# Tuning a minibinder against an archaeal thioredoxin

The target is a thioredoxin from a Candidatus Bathyarchaeota archaeon, a member of a family of small redox proteins.

Target sequence: MEPIRELGEESLEEYRRFIGRDGVVVIDFWAEWCMPCRLLAPIIEDLASEYSGRVSFGKVNVDKPLGRILAVTYSITAIPTIIVFKDRVLVERIEGLLSKDRLRRVIEKHLGG

Starting minibinder, 64 residues: MTTDDVIALLEILIDLGENKEEVKKFLSWVRKNKDKLSDEEIVEKLQKFFKKVFYKLFEILKEN

Structure prediction before any mutation:
């Protein structure tokens, strides 16, 4: 099982490589002060376990310097925000807390199932 | 922020499509000059570029 990757802390190059992985990539934009982000974290962890080997999961702390740059780059104005990439293309942008079932449906939409 | 980070950011912006041709032109310049300039000099040029086309990114880089 691959852990959720912490991205954008040391390298934007690493971030770009990660979102360029084949298939579906899910990125959680979050911050320590964000209570809904803390409620979303276990949902993301459950899905990362469920989709291990099929979907890549990462997170970006928007309070870190490079994370702030990424948040502005994607025009993120509220957290949590989930961005989903399929084959490097941004295919979903979801603002706010969402259920595990809702996020699973979004992922399945882009896995072809 | 390194020159490699600058290149990655410009490539992300190209993928997003906003001001794509202007970003491509600036990225070409960065690649031609990366061995001639320091990271700091490249970031200064990036800030000037962003001031023209991505003002919110200019503001964030100016503060860092």
């Amino acid at each position: 099982m691959e852990p959720i990757r912490e991205l954008g802390e040391e390298s934007l190059e690493e971030y770009r490589r990660f979102i360029g992985r084949d298939g579906v990539v899910v990125i959680d934009f979050w911050a320590e002060w964000c209570m809904p982000c803390r409620l979303l974290a276990p949902i993301i962890e459950d899905l990362a376990s469920e989709y291990s080997g099929r979907v890549s999961f990462g997170k970006v702390n928007v309070d870190k310097p490079l994370g702030r740059i990424l948040a502005v780059t994607y025009s993120i104005t509220a957290i949590p925000t989930i961005i989903v990439f399929k084959d490097r293309v941004l295919v979903e942008r979801i603002e706010g807390l969402l259920s595990k079932d809702r996020l699973r449906r979004v992922i399945e939409k882009h896995l072809g199932g | 922020m390194t020159t490699d980070d600058v290149i990655a950011l410009l490539e992300i912006l190209i993928d997003l499509g906003e001001n794509k041709e202007e970003v491509k032109k600036f990225l070409s310049w960065v690649r031609k000059n990366k061995d001639k300039l320091s990271d700091e000099e490249i970031v200064e040029k990036l800030q000037k570029f962003f001031k023209k086309v991505f003002y919110k990114l200019f503001e964030i880089l100016k503060e860092n």

The site is mostly helical, spanning the target's L12 to R16 and P65 to Y74, with loop residues at its edges. The binder meets it with helices 1 and 4. Nothing here has been tested in the lab: all structures and effects on binding are computed. Each trial makes one change to the best design so far, the parent sequence.

## Helix 1 and the target's early residues

The first trial is E11K, and the prediction is that it weakens binding sharply. The binder's E11 packs against the target's R16 and forms a salt bridge with it. With lysine, the model cannot place the binder reliably, probably because an attraction has become a repulsion between positive charges.

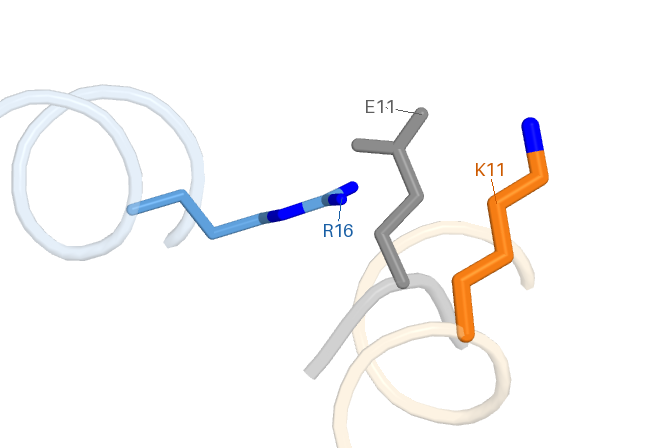
E11K beside the target's R16, with the old side chain in gray, the new one in orange and the target in blue. Throughout, dashed lines are the polar contacts of just the one model drawn; the discussion ignores those that don't recur across predictions.

When D5E is introduced, the modelled complex is far weaker. The binder's D5 rests on the target's L12 and hydrogen bonds to its backbone, whereas the variant has no dependable binding position. Glutamate keeps the charge but adds a carbon, so the extra reach may spoil a close fit.

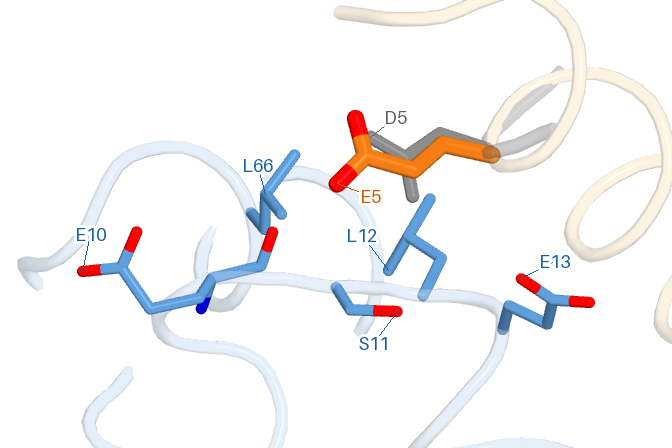
D5E laid onto the parent's pose, with the target's E10, S11, L12, E13 and L66.

## Helix 4 and the target's V72

Next comes the binder carrying K56M, which is predicted to underperform the parent sequence. Lysine and methionine both only graze the target's V72, so the contacts do not explain the drop.

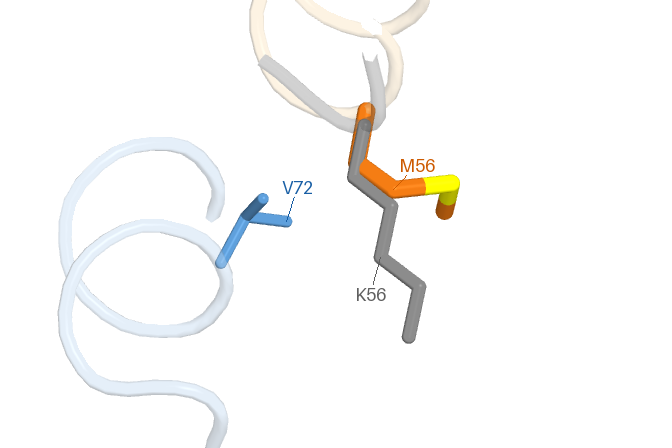
K56M near the target's V72.

L57N, in the model, seems to hurt binding badly. The binder's L57 packs against the target's V72, while asparagine makes no lasting contact. Other contacts shift too: the binder's L16 trades the target's T73 for L90, and its I60 loses the target's I69, which its M1 now touches. A polar amide is probably a poor substitute for leucine against valine.

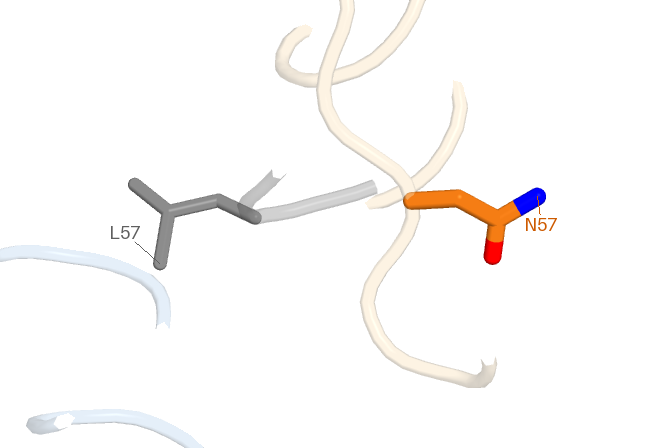
L57N, with the old binder laid onto the new pose and no target residue close enough to draw.

## The middle of the interface

For predicted binding, L9E is very harmful. The binder's L9 lies against the target's I69 and T73, and with glutamate no convincing complex emerges. Burying a charge on this largely nonpolar patch is likely to be costly.

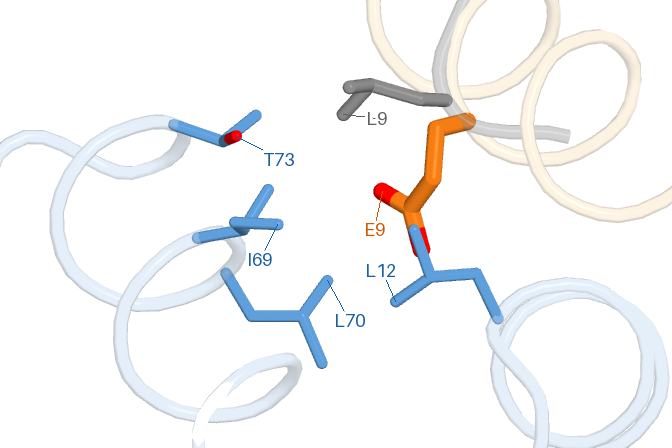
L9E laid onto the parent's pose, with the target's L12, I69, L70 and T73.

The expectation for A8S is that it weakens binding. The binder's A8 packs on the target's L12 and E13. Serine keeps the first contact and replaces the second with a hydrogen bond to the E13 backbone, while the target's I69 swaps the binder's I60 for M1. The new bond may not repay the cost of taking a hydroxyl out of water.

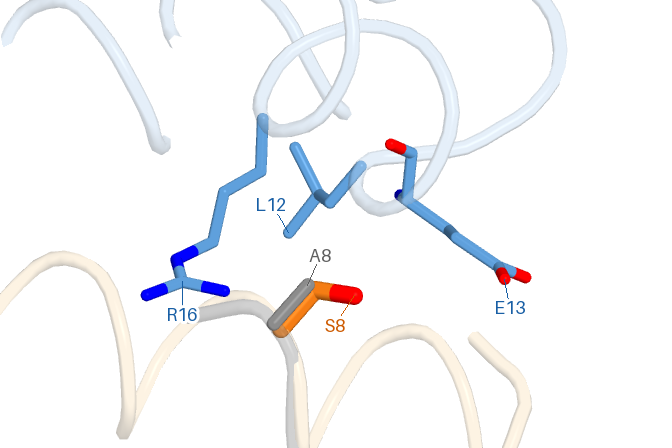
A8S with the target's L12, E13 and R16.

With L57T, the computed complex is much weaker. The leucine that covered the target's V72 is gone, and the binder finds no reliable placement. Threonine and asparagine are both more polar than leucine and both fare badly, suggesting that this position needs hydrophobic bulk.

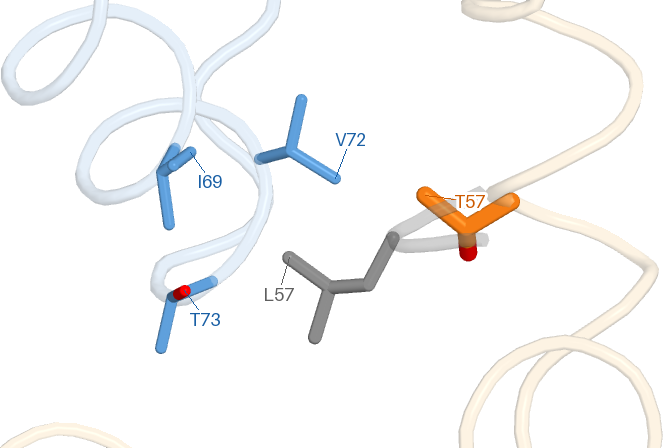
L57T laid onto the parent's pose, with the target's I69, V72 and T73.

## Polar and small residues along helix 1

The binder carrying D15K is predicted to fall far short of the parent sequence. Its D15 forms a second salt bridge to the target's R16, and the lysine variant cannot be positioned with confidence. As with E11K, a positive charge facing arginine is the likely cause.

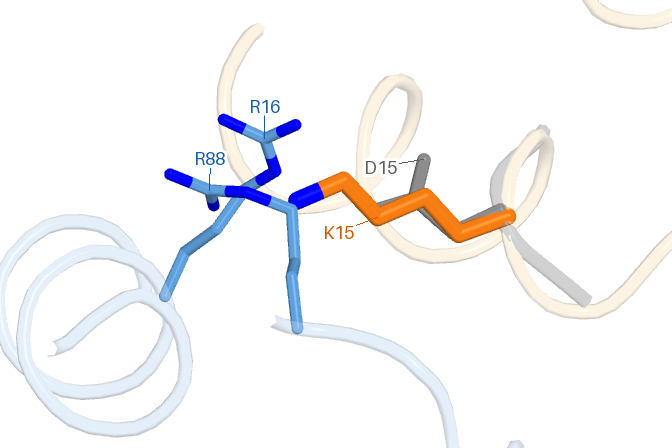
D15K laid onto the parent's pose, with the target's R16 and R88.

D4A seems not to matter for modelled binding. The binder's D4 sits near the target's E13, a like charge, and alanine merely brushes that residue. Any repulsion was apparently mild, and the parent sequence keeps D4.

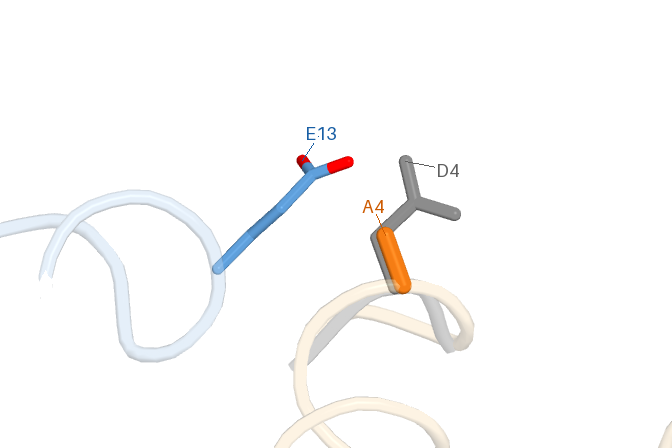
D4A beside the target's E13.

For predicted binding, D5N is beneficial, and it joins the parent sequence. Asparagine keeps the packing and backbone hydrogen bond to the target's L12 and adds a bond to the backbone of its E10. Elsewhere, the binder's D4 is no longer close to the target's E13, and its L9 and I12 lose the target's T73 and Y74, respectively.

Unlike charged aspartate or glutamate, asparagine can donate hydrogen bonds to backbone carbonyls. It also has aspartate's length and brings no charge to an acidic stretch, which may explain why it suits this spot.

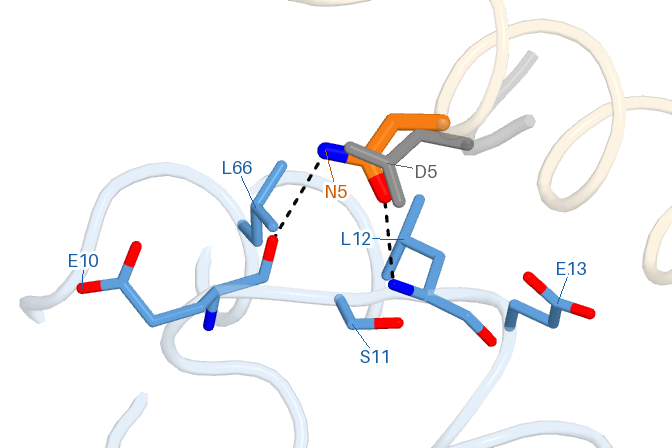
D5N with the target's E10, S11, L12, E13 and L66.

A8E is expected to weaken binding greatly. Alanine fits against the target's L12 and E13, while glutamate leaves the binder without a credible position. It probably crowds the space and repels the target's E13. Together with A8S, this points to a small, nonpolar side chain.

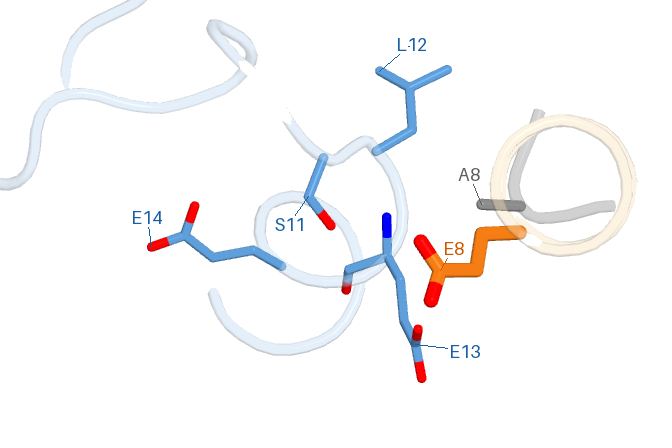
A8E laid onto the parent's pose, with the target's S11, L12, E13 and E14.

## The rim of the interface

When E63D is introduced, the predicted complex is essentially no different. In the current parent sequence, E63 forms a salt bridge with the target's R68, and the shorter aspartate holds no steady contact. That bridge appears to contribute little, and the change is not kept.

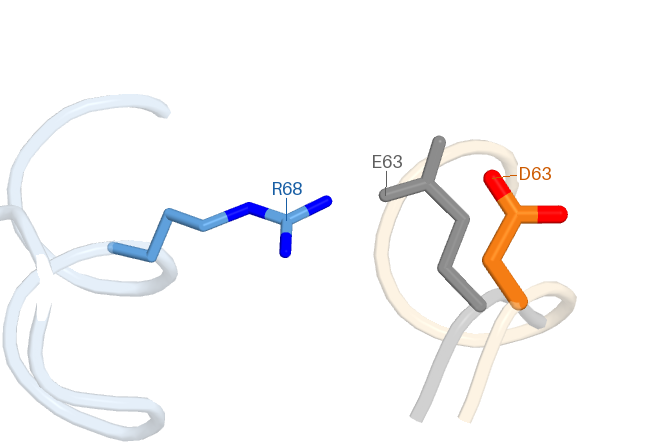
E63D near the target's R68.

The binder carrying L16I roughly matches the parent sequence in computed binding. Leucine packs on the target's T73 and Y74. Isoleucine keeps only Y74, while the binder's D15 gains a salt bridge with the target's R88. The loss and gain may offset each other, and leucine stays.

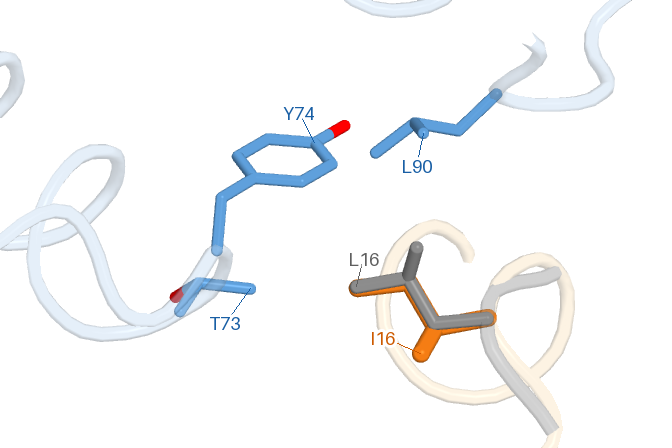
L16I with the target's T73, Y74 and L90.

N64Q seems to help predicted binding and is carried forward. At the binder's tail, N64 scarcely reaches the target's R68. Glutamine instead packs on the target's P65 and hydrogen bonds to its backbone. The extra carbon plausibly brings the amide within range.

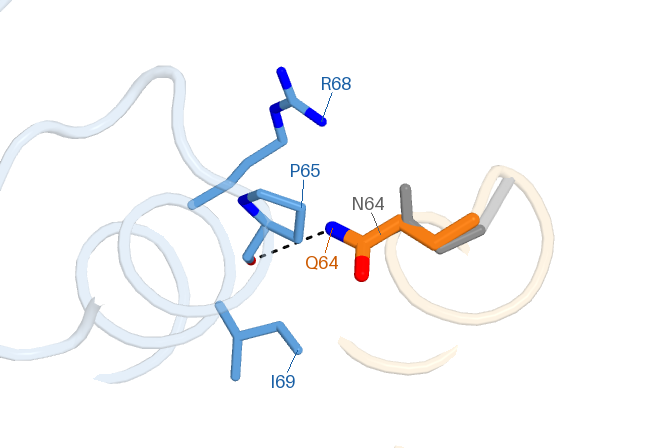
N64Q with the target's P65, R68 and I69.

For modelled binding, E59K is inconsequential and is not adopted. Neither side chain at this helix 4 position keeps contact with the target, which probably explains why this charge reversal is tolerated.

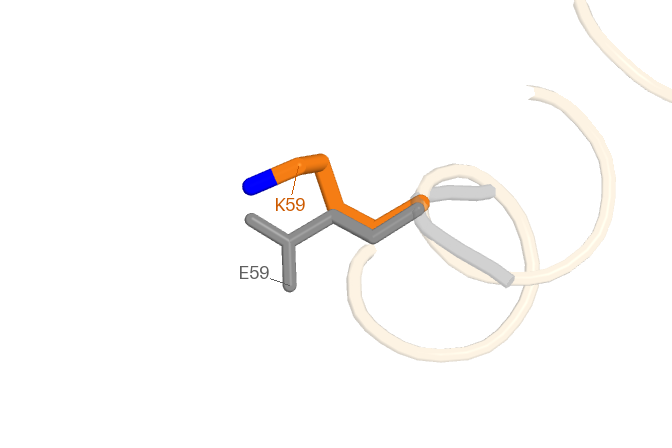
E59K, with no target residue close enough to draw.

The forecast for E18L is that it leaves binding about unchanged. The binder's E18, in a loop, has no lasting target contact, and leucine only skims the target's T73. The binder's L9 also loses the target's L12. Leucine seems too peripheral here to add useful packing, so E18 stays.

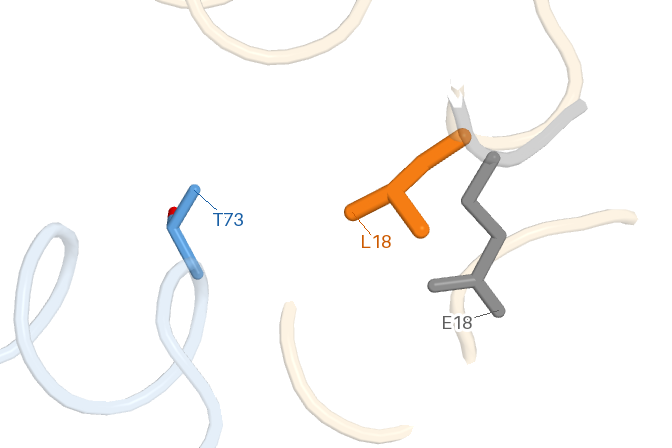
E18L near the target's T73.

## What this target wants

The best design carries D5N+N64Q. It is predicted to bind far better than the starting binder, with a confidently modelled interface.

Final sequence: MTTDNVIALLEILIDLGENKEEVKKFLSWVRKNKDKLSDEEIVEKLQKFFKKVFYKLFEILKEQ

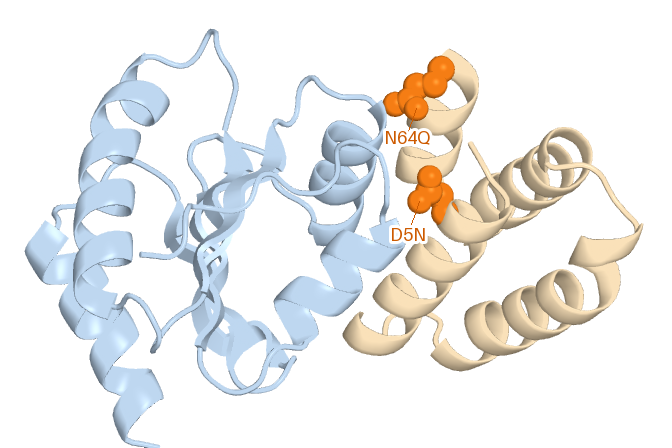
The final complex, with the target in pale blue, the binder in pale orange and the changed side chains as orange spheres.

The predictions favor a hydrophobic center, with the binder's L9 on the target's L12 and I69, its L57 on the target's V72, and its small A8 against the target's L12 and E13. The binder's I12, L13, I60 and L61 add packing, though none was varied, and its position 16 accepts leucine or isoleucine against the target's Y74.

Around that center, the predictions favor acids at binder positions 11 and 15, facing the target's R16. They also favor neutral amides that reach the target's backbone: asparagine at binder position 5 for E10 and L12, and glutamine at 64 for P65.

The changes to avoid in the binder, by these predictions, are lysine at 11 or 15, polar or charged residues at 8, 9 or 57, glutamate at 5 and, for unclear reasons, methionine at 56. Binder positions 4, 18, 59 and 63 tolerate the substitutions tried, with no clear predicted gain.